Client: My target is a bacterial endonuclease. Its site is an exposed strand flanked by loops and a helix.

Target sequence: MIIGSCQKEENKSNDRASMDESQFNQLEISQQLDRDKIDSILVTTNIFEISYNEVFEQPNWVKYTVRDIVKNADRDGMNFYTVDSIYTSDDNDYYSNRWDRGHMAPAGSFNDTYENLYSTFTYLNVALQYDDLNRGAWVDLEEQIREWADEYGDIDIEIYLEFNSNHITLETGAHVPTAFYKYVFFPDSSKKCFYFPNVSPEKVWTEYEIECD

Starting minibinder: MSIKNFIIRIEIKDGKTTYEFNVLDGKILFSFELSEKSFKKAKEVLRKNPDITSEELIELLERLAEEDKKE

Consultant: Every structure and effect here is computed by a model that predicts and rates the interface, not measured. Each step alters the template, meaning the best design so far.

Client: In the binder's first strand, I7 touches target F24 and L27, and I8 touches target I38 and I41. If I introduce I7L+I8D, does binding go down?

Consultant: Yes, predicted binding drops sharply, and no reliable pose remains. Burying aspartate's charge against isoleucines is probably costly, though I7L may contribute.

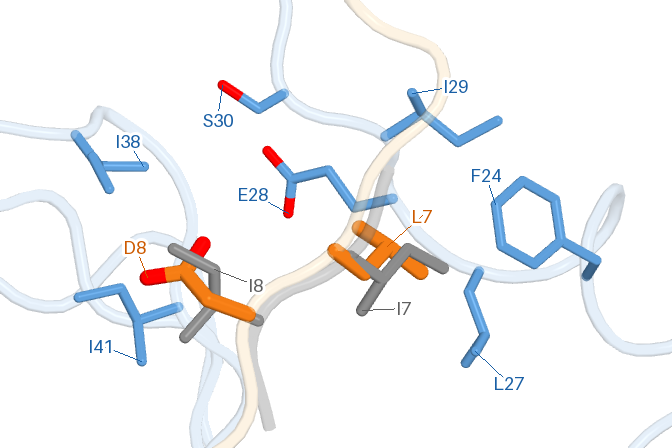
I7L+I8D on the template's pose, with old side chains gray, new ones orange, and target residues, including F24, L27, I38 and I41, blue. These views use one predicted model apiece and draw its polar contacts as dashes; some don't hold up in repeat predictions, and the text doesn't count them.

Client: Binder N5, in a loop, grazes target F24, while third-strand L29 meets target M19 and F24. How does N5I+L29I affect the bound state?

Consultant: It is essentially unaltered in the prediction, so the template stays. Binder I5 rests on target F24 and I29, and binder I29 adds target D20, without evident benefit.

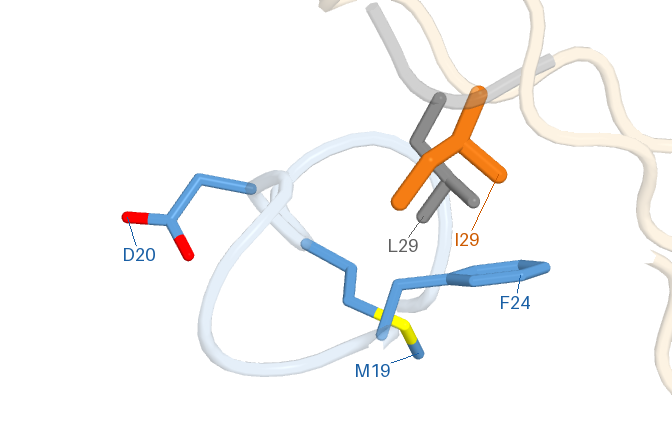
L29I beside target M19, D20 and F24.

Client: Binder K4 and E11 skim target Q32 and T44 respectively, while I12 touches target V43 and pairs with the T44 backbone. Does K4E+E11R+I12T outperform the template?

Consultant: No, it is predicted to do far worse, with no dependable placement. Polar threonine may weaken the packing beside the paired strands, but the charge reversals could also matter.

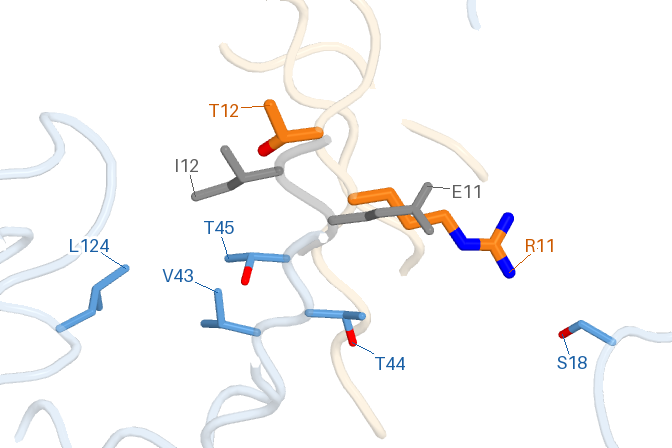
I12T+E11R on the template's pose, near target V43, T44 and T45.

Client: Binder I7 lies against target F24 and L27, and second-strand Y19 against target S85. Up, down or flat after I7W+Y19L?

Consultant: Down, in the prediction. The binder moves, W7 finds no lasting contact, and L19 only grazes target S85. Tryptophan may be too bulky, or leucine too short.

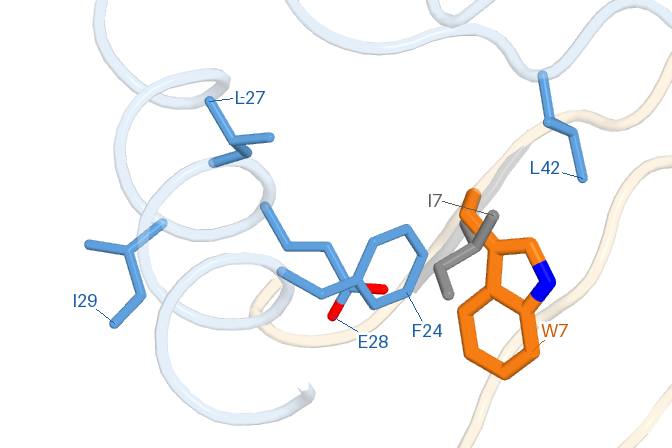
I7W near target F24, L27 and L42.

Client: Binder I8 touches target I38 and I41, and third-strand S31 pairs with the backbone of target Q7. Does I8L+S31N lower binding?

Consultant: No, predicted binding rises, and this becomes the template. In a shifted pose, L8 keeps target I41 and its backbone bond to target L42, while N31 has no stable partner. These contacts don't explain the gain.

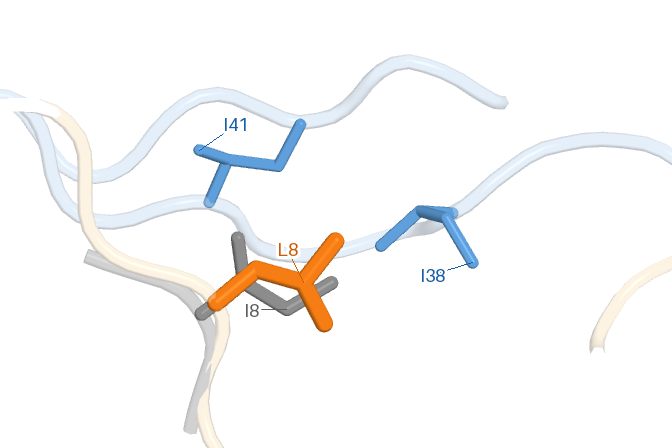
I8L near target I38 and I41, with the old binder overlaid on the new pose.

Client: Binder N22 and R47 lack steady partners, while first-helix E36 hydrogen-bonds to target S85 near the similarly charged D84. What does N22L+E36K+R47Y do to the bound state?

Consultant: Its predicted stability is about the same, so the template stands. K36 forms a salt bridge with target D84, and Y47 meets target D34 and R35. Gains and losses may cancel as the binder moves.

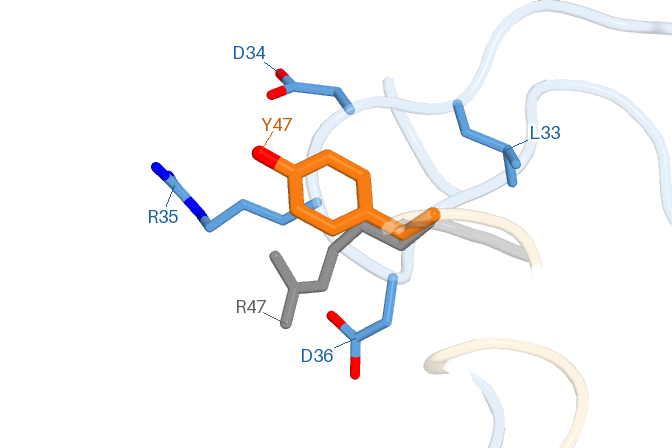
R47Y near target D34 and R35, with the old binder overlaid on the new pose.

Client: Binder L8 touches target I41, while the helical R47 and K69 hold no lasting contact. Is it correct that L8A+R47Y+K69A outperforms the template?

Consultant: Correct, as modelled, and it becomes the template. A8 keeps the backbone bond to target L42, and Y47 lies against target D34 and R35. Binder I10, Y19 and F21 gain target V43, the D84 backbone and I38 respectively. Small alanine may let the sheet resettle while tyrosine supplies a broad packing face, but no replacement is isolated.

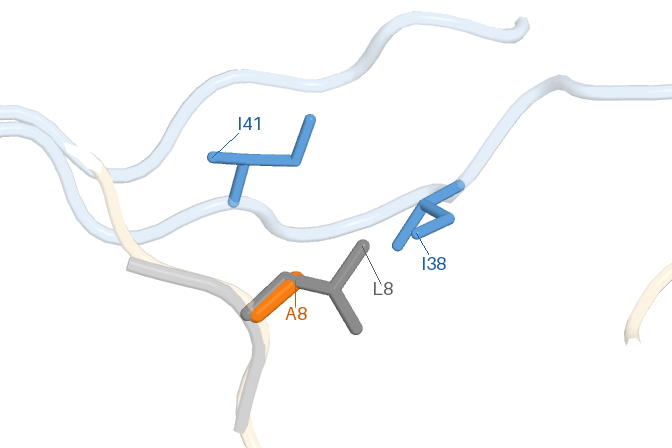
L8A near target I38 and I41, with the old binder overlaid on the new pose.

Client: Binder M1 is free, R9 touches target L42, and E36 contacts target D84 and S85. Up, down or flat with M1L+R9K+E36K?

Consultant: Predicted binding goes down. K9 keeps target L42, and K36 bridges to target D84 but gives up the S85 hydrogen bond. Binder F21 also leaves target I38, so the charge pairing may not repay the rearrangement.

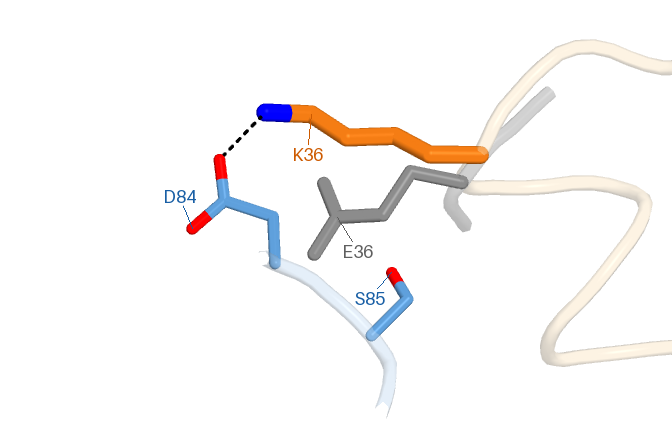
E36K beside target D84 and S85.

Client: Binder F30 touches target C6, K41 touches target F24, and second-helix E59 hydrogen-bonds to target N14. If I introduce F30M+K41L+E59Q, does binding fall?

Consultant: Yes, it is predicted to fall. M30 and L41 disengage, and Q59 moves to target A17 and S18. Lost packing is a plausible cause, since binder F21 and F39 also leave target I38 and I86.

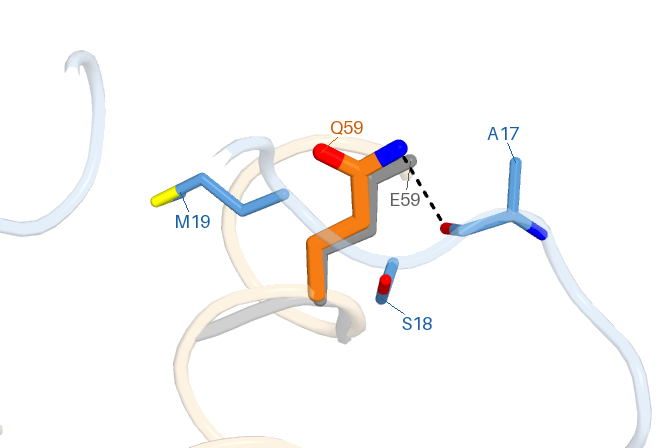
E59Q near target A17, S18 and M19, with the old binder overlaid on the new pose.

Client: In the binder's first helix, E36 contacts target D84 and S85, and F39 rests on target I86. How would you characterise the impact of E36K+F39W?

Consultant: The modelled bound state is destabilised. K36 pairs with target D84 and W39 moves to target I41, while binder I10 and F21 lose target V43 and I38. The larger ring may displace the sheet, though E36K could share responsibility.

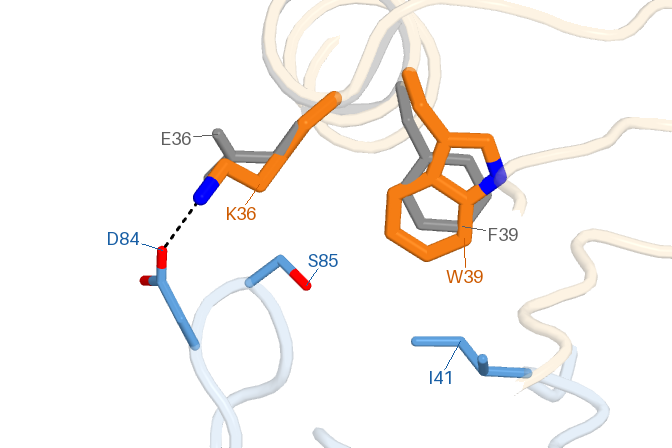
E36K+F39W near target I41, D84 and S85, with the old binder overlaid on the new pose.

Client: Binder A8 pairs with target L42, I10 nestles among target I41, V43 and I86, and K40 skims target D36 and S85. Does A8L+I10V+K40L beat the template?

Consultant: No, it underperforms in the prediction. L8 reaches target I38 and I41, and L40 meets target S85. V10 keeps its backbone bonds but packs only against target I86. Moving bulk from position 10 to 8 may spoil the fit.

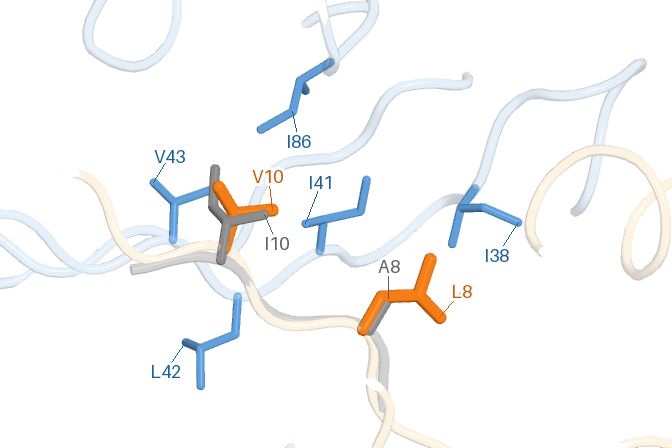
I10V+A8L near target I38, I41, V43 and I86, with the old binder overlaid on the new pose.

Client: On the binder's helices, K48 and R63 hydrogen-bond to the backbones of target L27 and M19, while E62 brushes target C6 and K8. Up, down or flat after K48M+E62Y+R63L?

Consultant: Down, as computed. None of the new side chains holds onto the target. Methionine and leucine cannot donate those side-chain hydrogen bonds, which probably contributes.

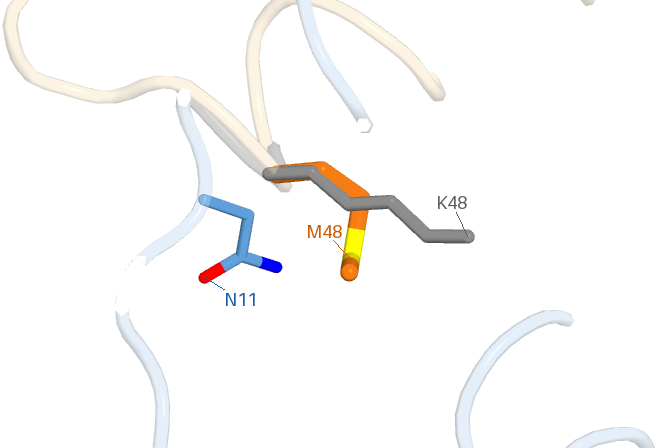
K48M near target N11, with the old binder overlaid on the new pose.

Client: Binder F6 grazes target I38, and E59 bonds to target N14. Binder K43 touches target D36 and I38, forms a salt bridge with E54 and bonds to the S85 backbone. Does F6M+K43N+E59Y reduce binding?

Consultant: Yes, predicted binding drops steeply, leaving no trustworthy pose. Short, neutral asparagine probably cannot maintain lysine's network, although the other replacements may also hurt.

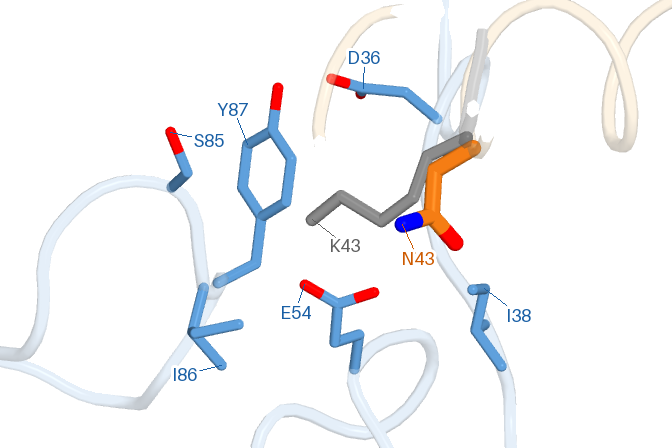
K43N on the template's pose, near target D36, I38, E54 and S85.

Client: Binder A8 pairs with target L42, and I10 contacts target I41, V43 and I86. How does A8L+I10V affect the bound state with binder K40 retained?

Consultant: It is predicted to be destabilised. L8 touches target I41, while V10 loses both I41 and V43. The earlier decline therefore does not require K40L.

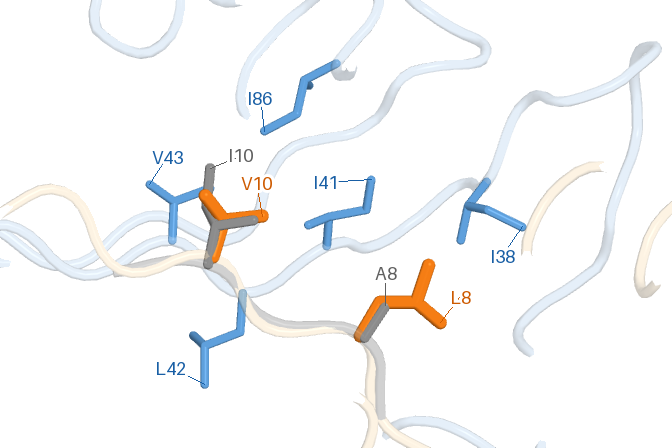
I10V+A8L beside target I41, V43 and I86, with the old binder overlaid on the new pose.

Client: Binder L29 now lacks a steady partner, K40 skims target D36 and S85, and E62 brushes target C6 and K8. Does L29F+K40R+E62M outperform the template?

Consultant: No, predicted performance is on par, and the template stays. F29 grazes target K8, R40 behaves like the lysine, and M62 sits free. These positions seem peripheral enough to tolerate change.

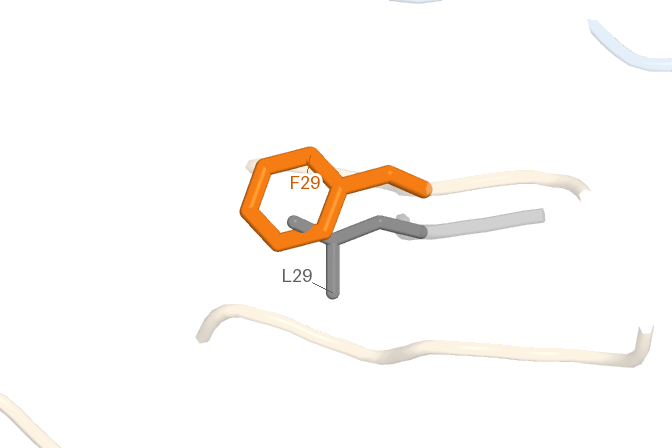
L29F, with no target residue near enough to draw.

Client: Binder I10 sits among target I41, V43 and I86, while second-helix L57 has no regular target contact. Up, down or flat after I10V+L57K?

Consultant: Far down in the prediction, with no credible pose. Lysine at 57 might disrupt the binder's own hydrophobic core, but the contacts cannot establish that.

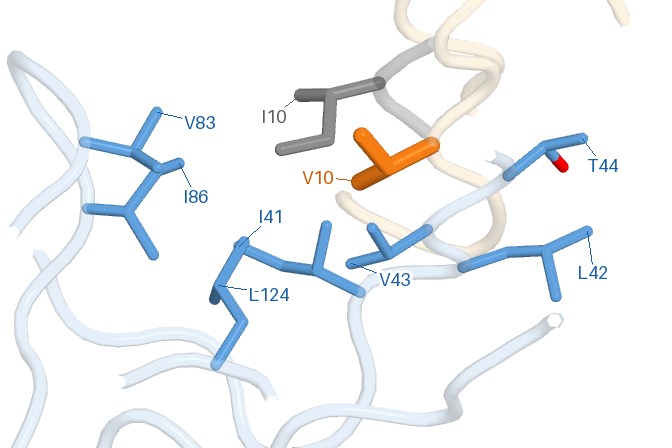
I10V on the template's pose, near target I41, V43 and I86.

Client: Binder E11 skims target T44, K41 touches target F24, and Y47 lies against target D34 and R35. If I introduce E11H+K41D+Y47R, does binding go down?

Consultant: Yes, it is expected to drop. H11 still skims target T44, but D41 and R47 lose their hold. Reduced packing along the first helix is a likely cause.

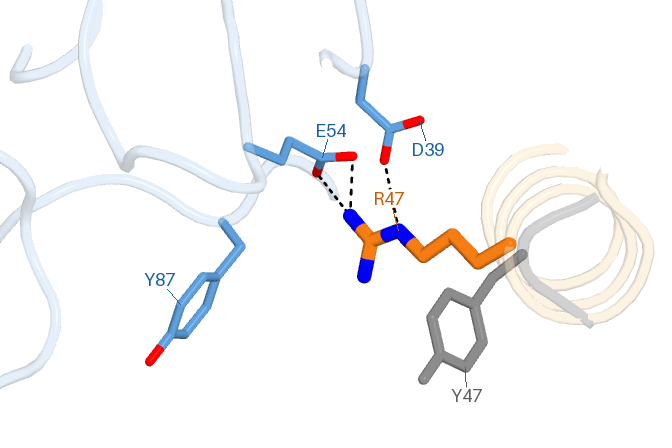
Y47R near target D39, E54 and Y87, with the old binder overlaid on the new pose.

Client: Binder I10 contacts target I41, V43 and I86, and F30 touches target C6. What is the impact of I10V+F30Y?

Consultant: The modelled bound state is about as stable, so the template stays. Y30 leaves target C6, and V10 loses target V43 but keeps I41 and I86. Valine thus seems tolerable with alanine at position 8, which casts suspicion on A8L and L57K in the earlier steps.

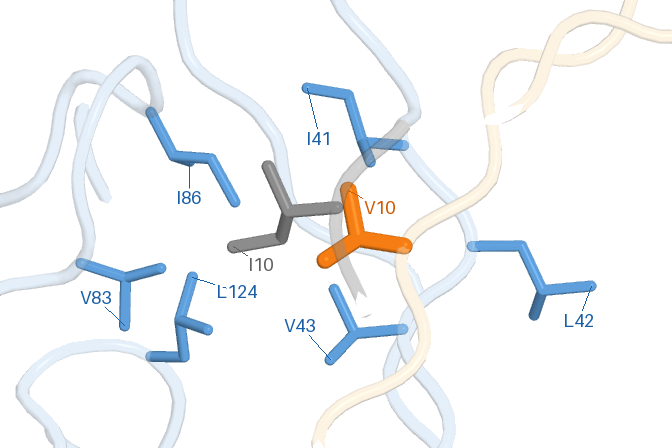
I10V beside target I41, V43 and I86.

Client: Which design is best overall?

Consultant: The template from the seventh step, which carries I8A+S31N+R47Y+K69A relative to the start and is predicted to bind far better.

Final sequence: MSIKNFIARIEIKDGKTTYEFNVLDGKILFNFELSEKSFKKAKEVLYKNPDITSEELIELLERLAEEDAKE

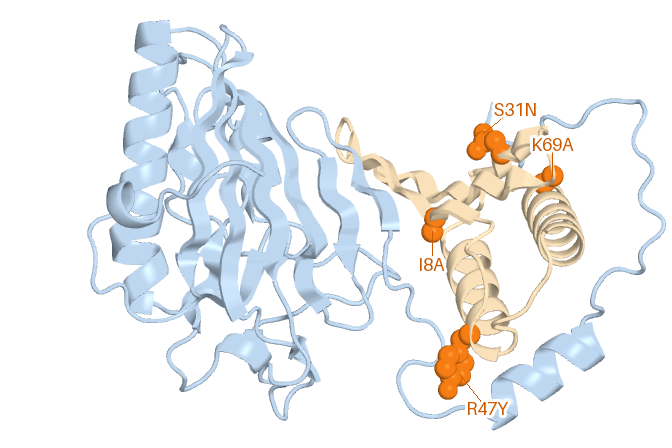
The final complex, with the target pale blue, the binder pale orange and side chains that differ from the start as orange spheres.

Client: What does this target want from a binder?

Consultant: The predictions favor a strand whose backbone pairs with target L42 and T44 through binder positions 8, 10 and 12. They lean toward a small side chain at 8 and a branched hydrophobic one at 10, facing target I41, V43 and I86.

Around that strand, they favor aromatic packing, with binder F21 on target I38, F39 on target I86, and Y47 on target D34 and R35. Long, positive side chains appear to suit position 43, beside target E54, and positions 48 and 63, which reach the target's backbone.

They argue against aspartate at binder position 8, a polar residue at 12, shortening K43, replacing K41 or putting charge at 57. Tryptophan at 7 or 39 also looks unpromising, and no variant with the E36K salt bridge improves on its template. Because the replacements come in groups, each of these preferences remains an inference.